Researcher: The target is a DUF7344 domain-containing protein from Halosimplex.

Target sequence: MSSQKPTTVPVSQLSEADDDLVYSALAVADRRFVLAMLADREGPVHLSSVADALAARKHDGTGSAESTVRSTTTALYHVHAPKLDDAGLARFDREAEEVELAVDAERVRDIVDLPSID

Starting binder: GPLKPLTRAERKELSRLRDEAYAEMAKRIAEFEKTLPEEEAFEKTVALYEEYYVKLDRRKRELQA

This is the structural model for those sequences.
């Protein structure tokens, strides 16, 4: 059992606001899924790849799969990636439309571990 | 002068404003989807997201002034 150091990386950059920002970012299941996906990857991931995977999980047969991907991409670009960046959990390059994990992948497993992400 | 970095309280305020904006946008997007054809609803949704991005970015720059 490891230490419960909530303000690990990078503490001096994200200290007092980080816990609140992290909790806000993790309140939404879509953002938790994005983090889990990024923890399995090395380097930046284009938002289109994230959107495809996320939309596949969310599609409920209502409307077209294409429409679900399109709306998921829009929300990732305008809401979710910025929220993850605010929290210091990911870096969002808006121009490149890429997102990359900004914390240790092991920390992501601690953050998103409680409910299974299957 | 040069832009100052945001304090942690200011970063938290911007995050809260983003959450409030998203909640309001969700209501308006649902309205678009109920009242407009699919393509028109999507176009308005994208425009709405861009509108809120500009507002939040402006607020951030005001805090950094």
């Amino acid at each position: 059992m490891s230490s419960q150091k909530p303000t690990t990386v990078p503490v001096s950059q994200l200290s007092e606001a980080d816990d609140d920002l992290v909790y806000s970012a993790l309140a939404v299941a879509d953002r938790r899924f994005v983090l889990a996906m990024l923890a399995d990857r090395e380097g930046p991931v284009h938002l289109s790849s994230v959107a495809d995977a996320l939309a596949a999980r969310k599609h409920d047969g209502t409307g077209s799969a294409e429409s679900t991907v399109r709306s998921t991409t829009t929300a990732l670009y305008h809401v979710h990636a910025p929220k993850l960046d605010d929290a210091g959990l990911a870096r969002f390059d808006r121009e490149a439309e890429e997102v990359e994990l900004a914390v240790d992948a092991e920390r992501v497993r601690d953050i998103v571990d409680l409910p299974s992400i299957d | 002068g040069p832009l100052k970095p945001l304090t942690r309280a200011e970063r938290k305020e911007l995050s809260r404003l983003r959450d409030e904006a998203y909640a309001e946008m969700a209501k308006r997007i649902a309205e678009f989807e109920k009242t407009l054809p699919e393509e028109e609803a999507f176009e308005k949704t994208v425009a709405l997201y861009e509108e809120y991005y500009v507002k939040l970015d402006r607020r951030k720059r005001e805090l950094q002034a």

Modeller: All structures and binding effects here are computed, and none has been checked by experiment.

Researcher: What do the binder mutations K12N and F42L do?

Modeller: The predicted effect is strongly negative. Lys12, on the first helix, forms a salt bridge with target Asp20, and Phe42, on the second, rests against target Arg70. The mutant has no reliable pose, so lost charge and reduced packing are only inferred causes.

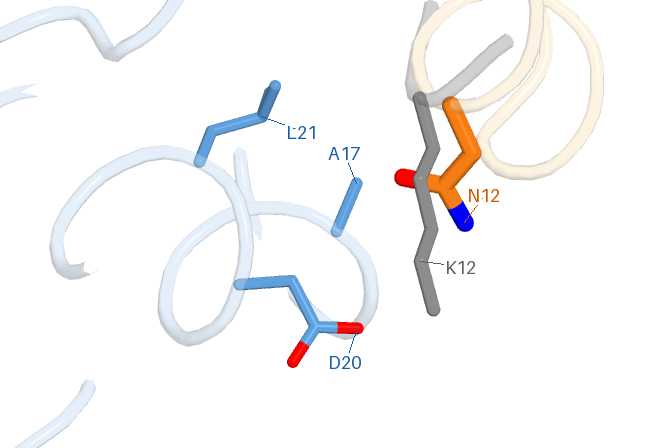
K12N overlaid on the earlier pose near Asp20, with the old side chain gray, the new orange and target residues blue. Here and below, any dashes link polar atoms that lie close in one sampled model; the text follows the consensus of the predictions, so the two can differ.

Researcher: And R11V, K12N and D19E?

Modeller: This is a much poorer predicted binder, with no dependable placement. Arg11 only grazes target Leu21, but Asn12 again lacks the charge for target Asp20, and the longer Glu19 may misalign Asp19's salt bridge to target Lys83.

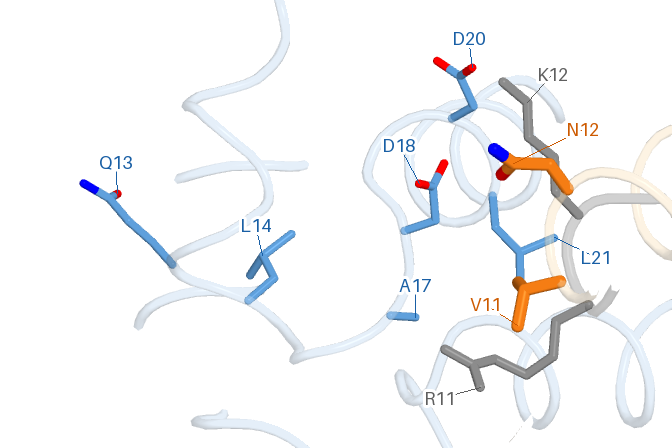
R11V and K12N near target Asp18, Asp20 and Leu21.

Researcher: What about Y49S with Y53N?

Modeller: They are computed to be very unfavorable. On the second helix, Tyr49 covers target Thr74, His78 and Val79, while Tyr53 leans on target Arg94. Small polar replacements probably leave that surface bare, though the pose is uncertain.

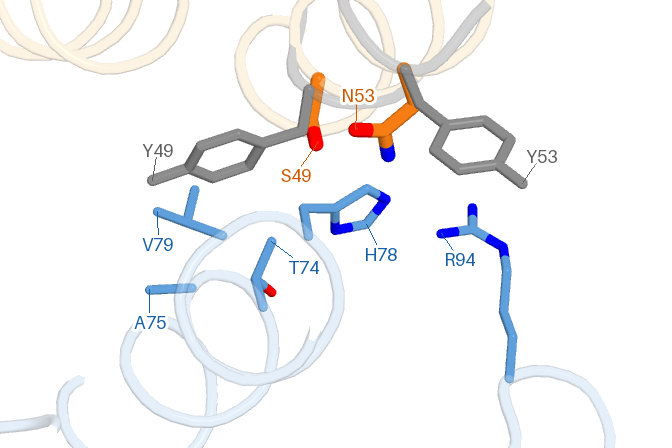
Y49S and Y53N near target Thr74, His78, Val79 and Arg94.

Researcher: How do K12R and F42M fare?

Modeller: The mutant is expected to be a weaker binder, without a clear pose. Arginine keeps the charge that pairs with target Asp20, so its different shape, or the lost ring beside target Arg70, may be responsible.

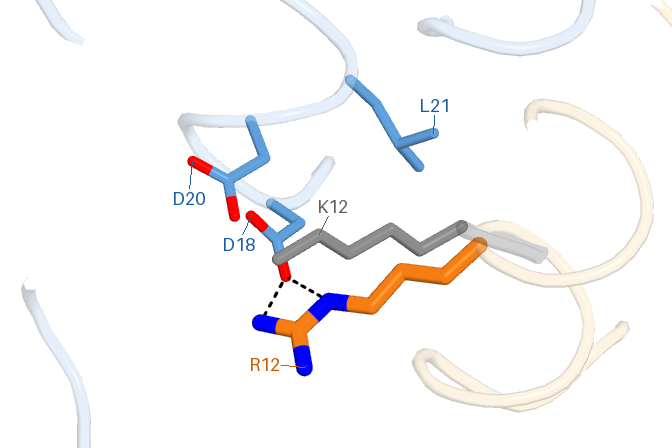
K12R near target Asp18, Asp20 and Leu21.

Researcher: F42H with Y49L?

Modeller: The predicted effect is sharply negative, and docking is unresolved. Histidine is more polar beside target Arg70, and leucine offers target Thr74, His78 and Val79 less surface than tyrosine. Either could matter.

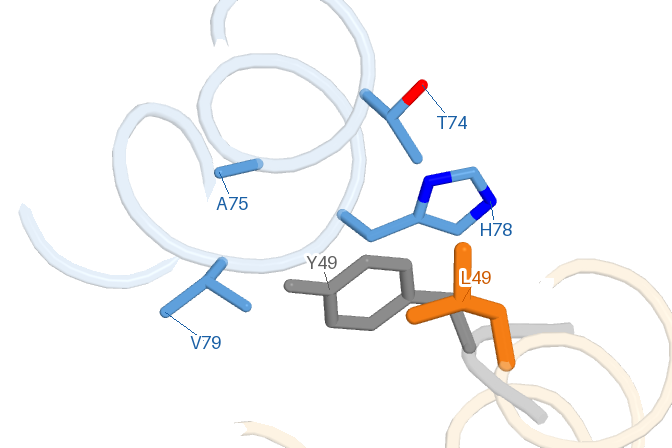
Y49L near target Thr74, His78 and Val79.

Researcher: R11K, E39D and Y49S?

Modeller: This is a poorer predicted binder, with uncertain placement. Lys11 preserves a peripheral charge, but the shorter Asp39 may miss Glu39's salt bridge to target Arg70, and Ser49 gives up the ring's packing.

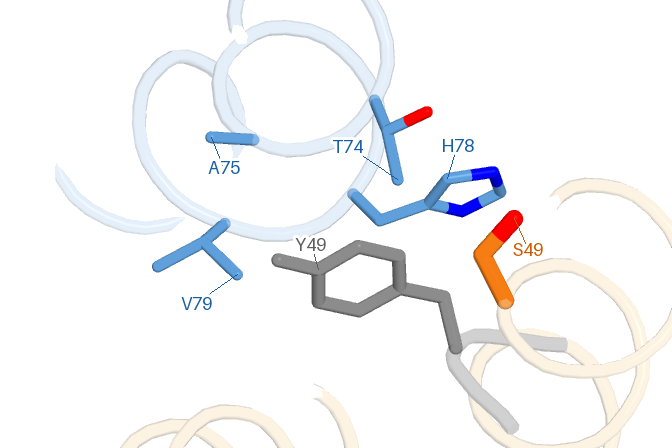
Y49S near target Thr74, His78 and Val79.

Researcher: What about R11Q and E39T?

Modeller: The pair is computed to be unfavorable. No trustworthy pose emerges, but Arg11 makes little contact, so losing the charge pairing with target Arg70 is a plausible cause.

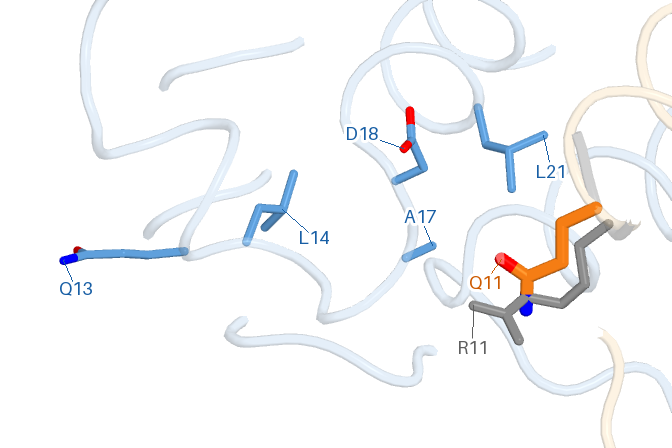
R11Q near target Asp18 and Leu21.

Researcher: And Y22L with Y53F?

Modeller: The predicted effect is positive, making this the incumbent. Leu22, on the first helix, still touches target Val79, Phe53 still meets target Arg94, and binder Ser15 gains contact with target Leu21. Leucine may suit the hydrophobic valine, though neither mutation is isolated.

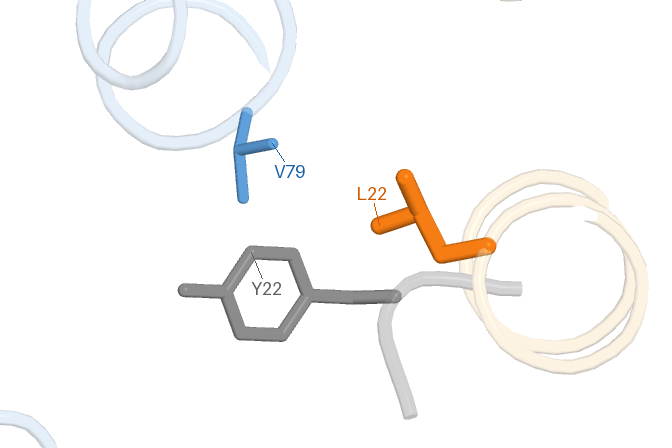
Y22L beside target Val79.

Researcher: From there, R11M and L22V?

Modeller: The mutant is expected to be a weaker binder. Met11 now packs against target Leu21 and Val22 retains target Val79, but binder Lys12 and Ser15 lose Leu21, and binder Glu50 loses target His78. One new contact apparently cannot offset loosening elsewhere.

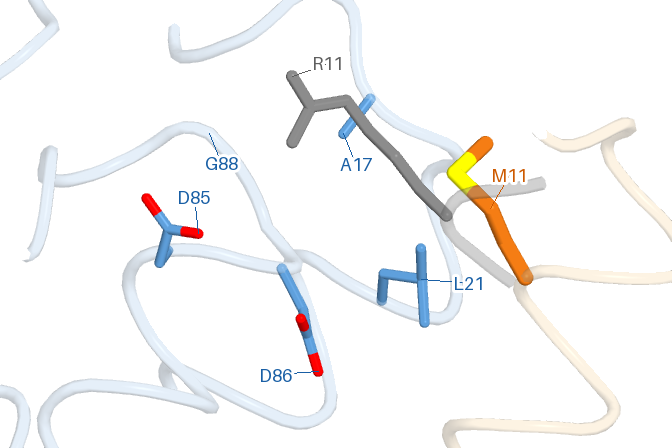
R11M near target Leu21, Asp85 and Asp86.

Researcher: R8K with S15N?

Modeller: This is a far poorer predicted binder, with no convincing pose. Arg8 pairs with target Asp18 and hydrogen-bonds to the target's Glu16 backbone. Lysine may lose those bonds, while asparagine may crowd Ser15's place against target Leu21.

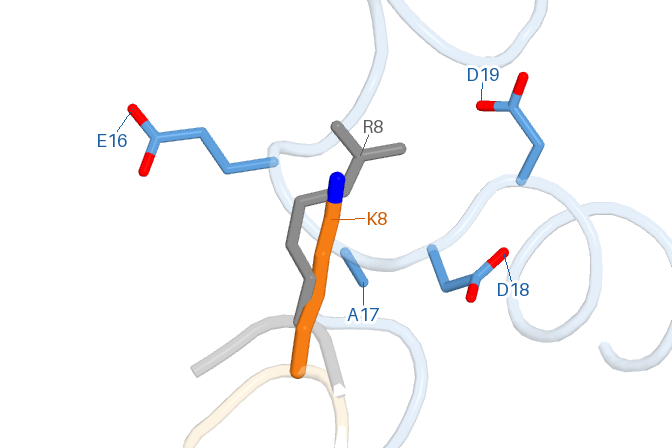
R8K near target Glu16 and Asp18.

Researcher: And R8K with F53Y?

Modeller: That is computed to be favorable, and becomes the incumbent. Lys8 merely touches target Asp18, losing both polar bonds, and Tyr53 keeps target Arg94, so the contacts don't explain the gain. Tolerance of Lys8 does cast suspicion on S15N in the previous mutant.

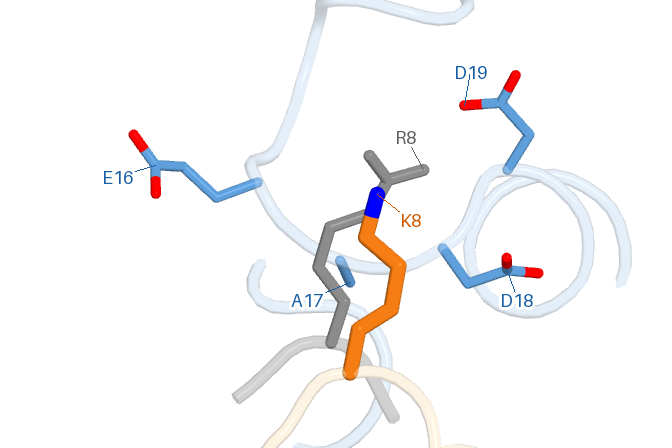
R8K near target Glu16, Asp18 and Asp19.

Researcher: What do K8E, S15D and R18K do?

Modeller: The predicted effect is heavily negative, leaving the pose undefined. Glu8 would face like-charged target Asp18, and Asp15 puts charge against target Leu21. Lys18 may not reproduce Arg18's packing along target Pro82 and Lys83 or its bridge to target Asp86.

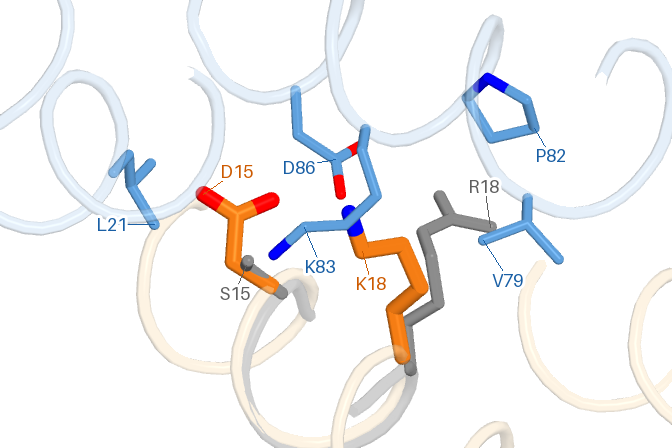
R18K and S15D near target Leu21, Pro82, Lys83 and Asp86.

Researcher: S15T with E50Q?

Modeller: The mutant is expected to be a much weaker binder, and cannot be placed reliably. Threonine's extra methyl may crowd target Leu21, while glutamine removes the charge with which Glu50, lying against target His78, pairs with target Arg94.

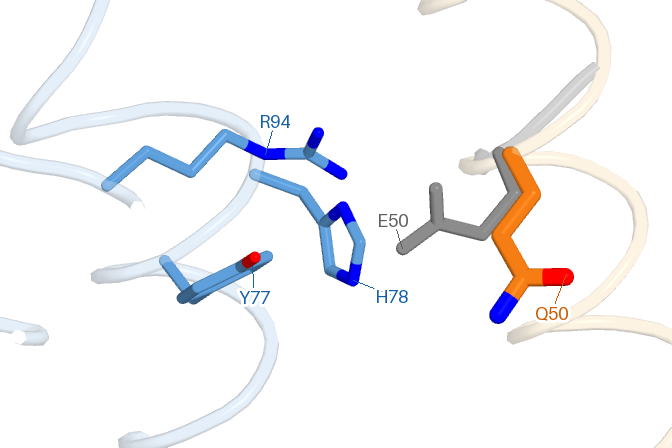
E50Q near target His78 and Arg94.

Researcher: L22M and Y49E?

Modeller: This is a better predicted binder and the new incumbent. Met22 keeps target Val79. Position 49 trades packing on target Thr74, His78 and Val79 for a salt bridge to target Arg70 and a hydrogen bond to target Ser71, bonds that could explain why glutamate fares differently from serine or leucine.

The pose shifts too. Binder Arg11 gains target Leu21 and Asp86, and binder Ser15 bonds to target Ser24. Binder Glu39 loses target Arg70, while binder Glu50 and Tyr53 leave target Arg94.

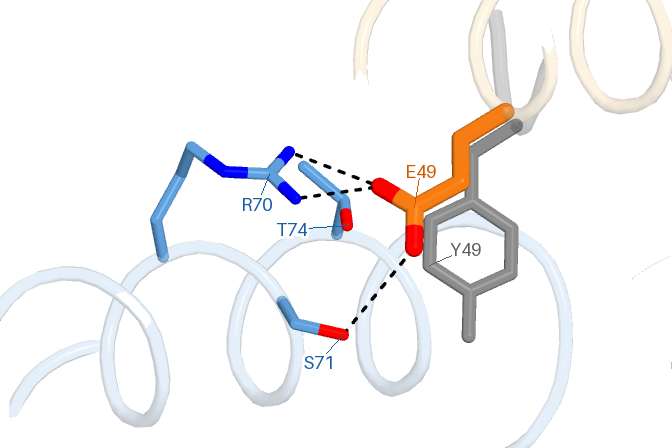
Y49E near target Arg70, Ser71 and Thr74, with the old binder overlaid on the new pose.

Researcher: How about K8R, E10D and F42Y?

Modeller: They are computed to be favorable and carry forward. Arg8 restores the salt bridge to target Asp18, a possible source of the gain. Position 10 has no lasting contact either way, and Tyr42 keeps target Ser67 but loses Arg70.

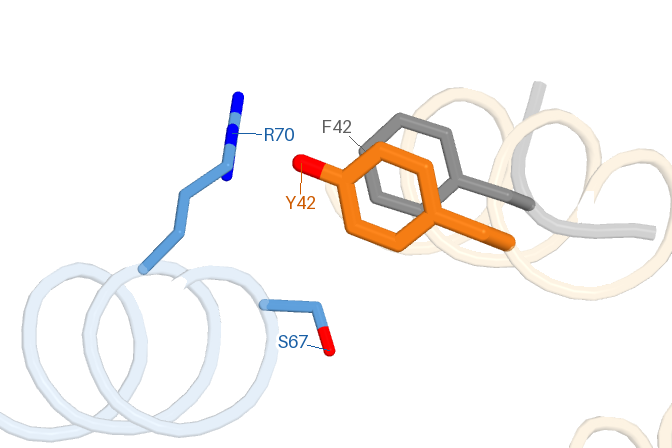
F42Y near target Ser67 and Arg70.

Researcher: Y53W with L56E?

Modeller: The predicted effect is strongly negative, with no credible pose. Tyr53 now sits against target Thr74 and His78, where tryptophan may be too bulky. Leu56 only brushes target Val79, but glutamate would bring charge near that hydrophobic side chain.

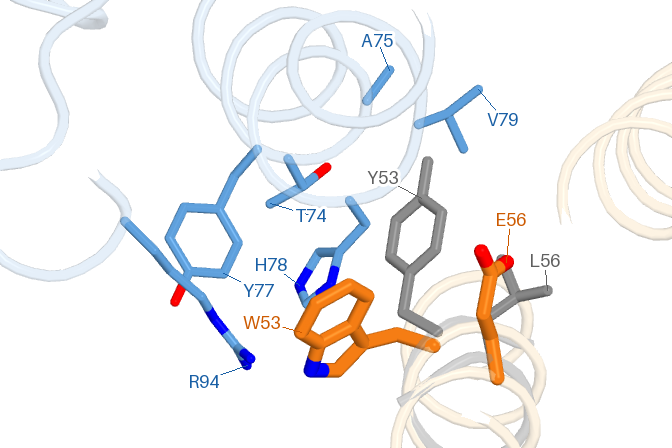
Y53W and L56E near target Thr74, His78 and Val79.

Researcher: S15E and R18I?

Modeller: This is a far poorer predicted binder, and its placement is unclear. Ser15 hydrogen-bonds to target Ser24 and Lys83, where glutamate may not fit. Isoleucine cannot replace Arg18's bonds to target Asp86 and the target's His78 backbone.

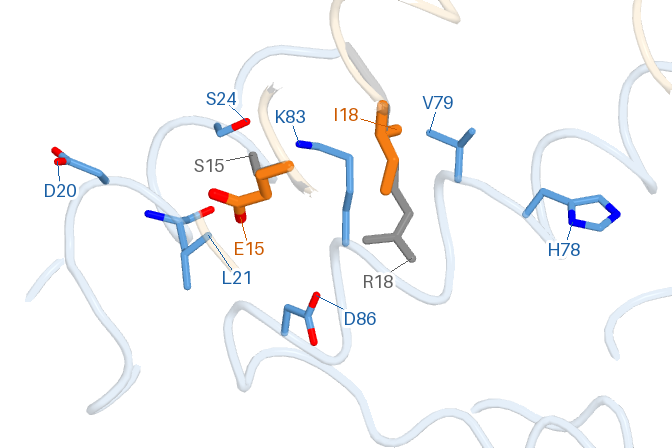
R18I and S15E near target Ser24, His78, Lys83 and Asp86.

Researcher: And R8Q with K12E?

Modeller: The mutant is expected to be a much weaker binder, again without a settled pose. Arg8 bridges to target Asp18, and Lys12 to target Asp18 and Asp20. Neutralizing one and reversing the other probably turns attraction into repulsion.

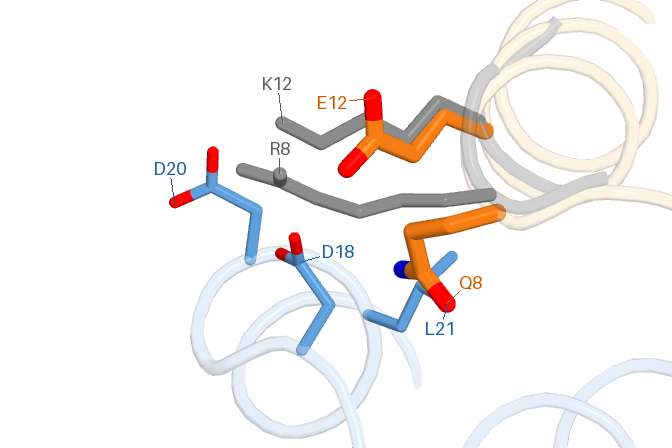
K12E and R8Q near target Asp18, Asp20 and Leu21.

Researcher: Which design is best overall?

Modeller: The incumbent, which differs from the start by E10D, Y22M, F42Y and Y49E. It is a far better predicted binder, with a confidently modelled interface.

Final sequence: GPLKPLTRADRKELSRLRDEAMAEMAKRIAEFEKTLPEEEAYEKTVALEEEYYVKLDRRKRELQA

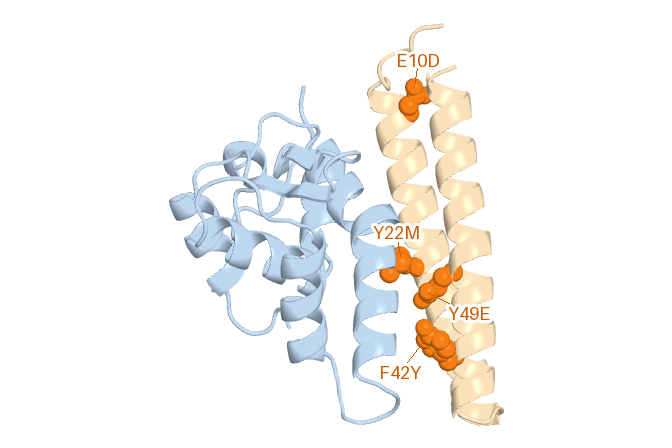
The final complex, with the target pale blue, the binder pale orange and side chains differing from the start as orange spheres.

Researcher: What does this target want from a binder?

Modeller: On the binder's first helix, the predictions favor positive charges at 8 and 12 for target Asp18 and Asp20, and a small serine at 15 for target Ser24 and Lys83. Arg11 rests on target Leu21 and Asp86, Arg18 bridges to target Asp86, and Asp19 pairs with target Lys83. Position 22 suits methionine or leucine against target Val79.

On the second helix, they favor an aromatic ring at 42 by target Ser67, Val46 against target Arg70, Glu49 for target Arg70 and Ser71, Tyr53 against target Thr74 and His78, and Asp57 for target His78 and Arg94.

They disfavor acids facing target Asp18 and Asp20, enlarging Ser15, replacing Arg18, and tryptophan at 53. Every mutant combines mutations, so these individual preferences remain inferences.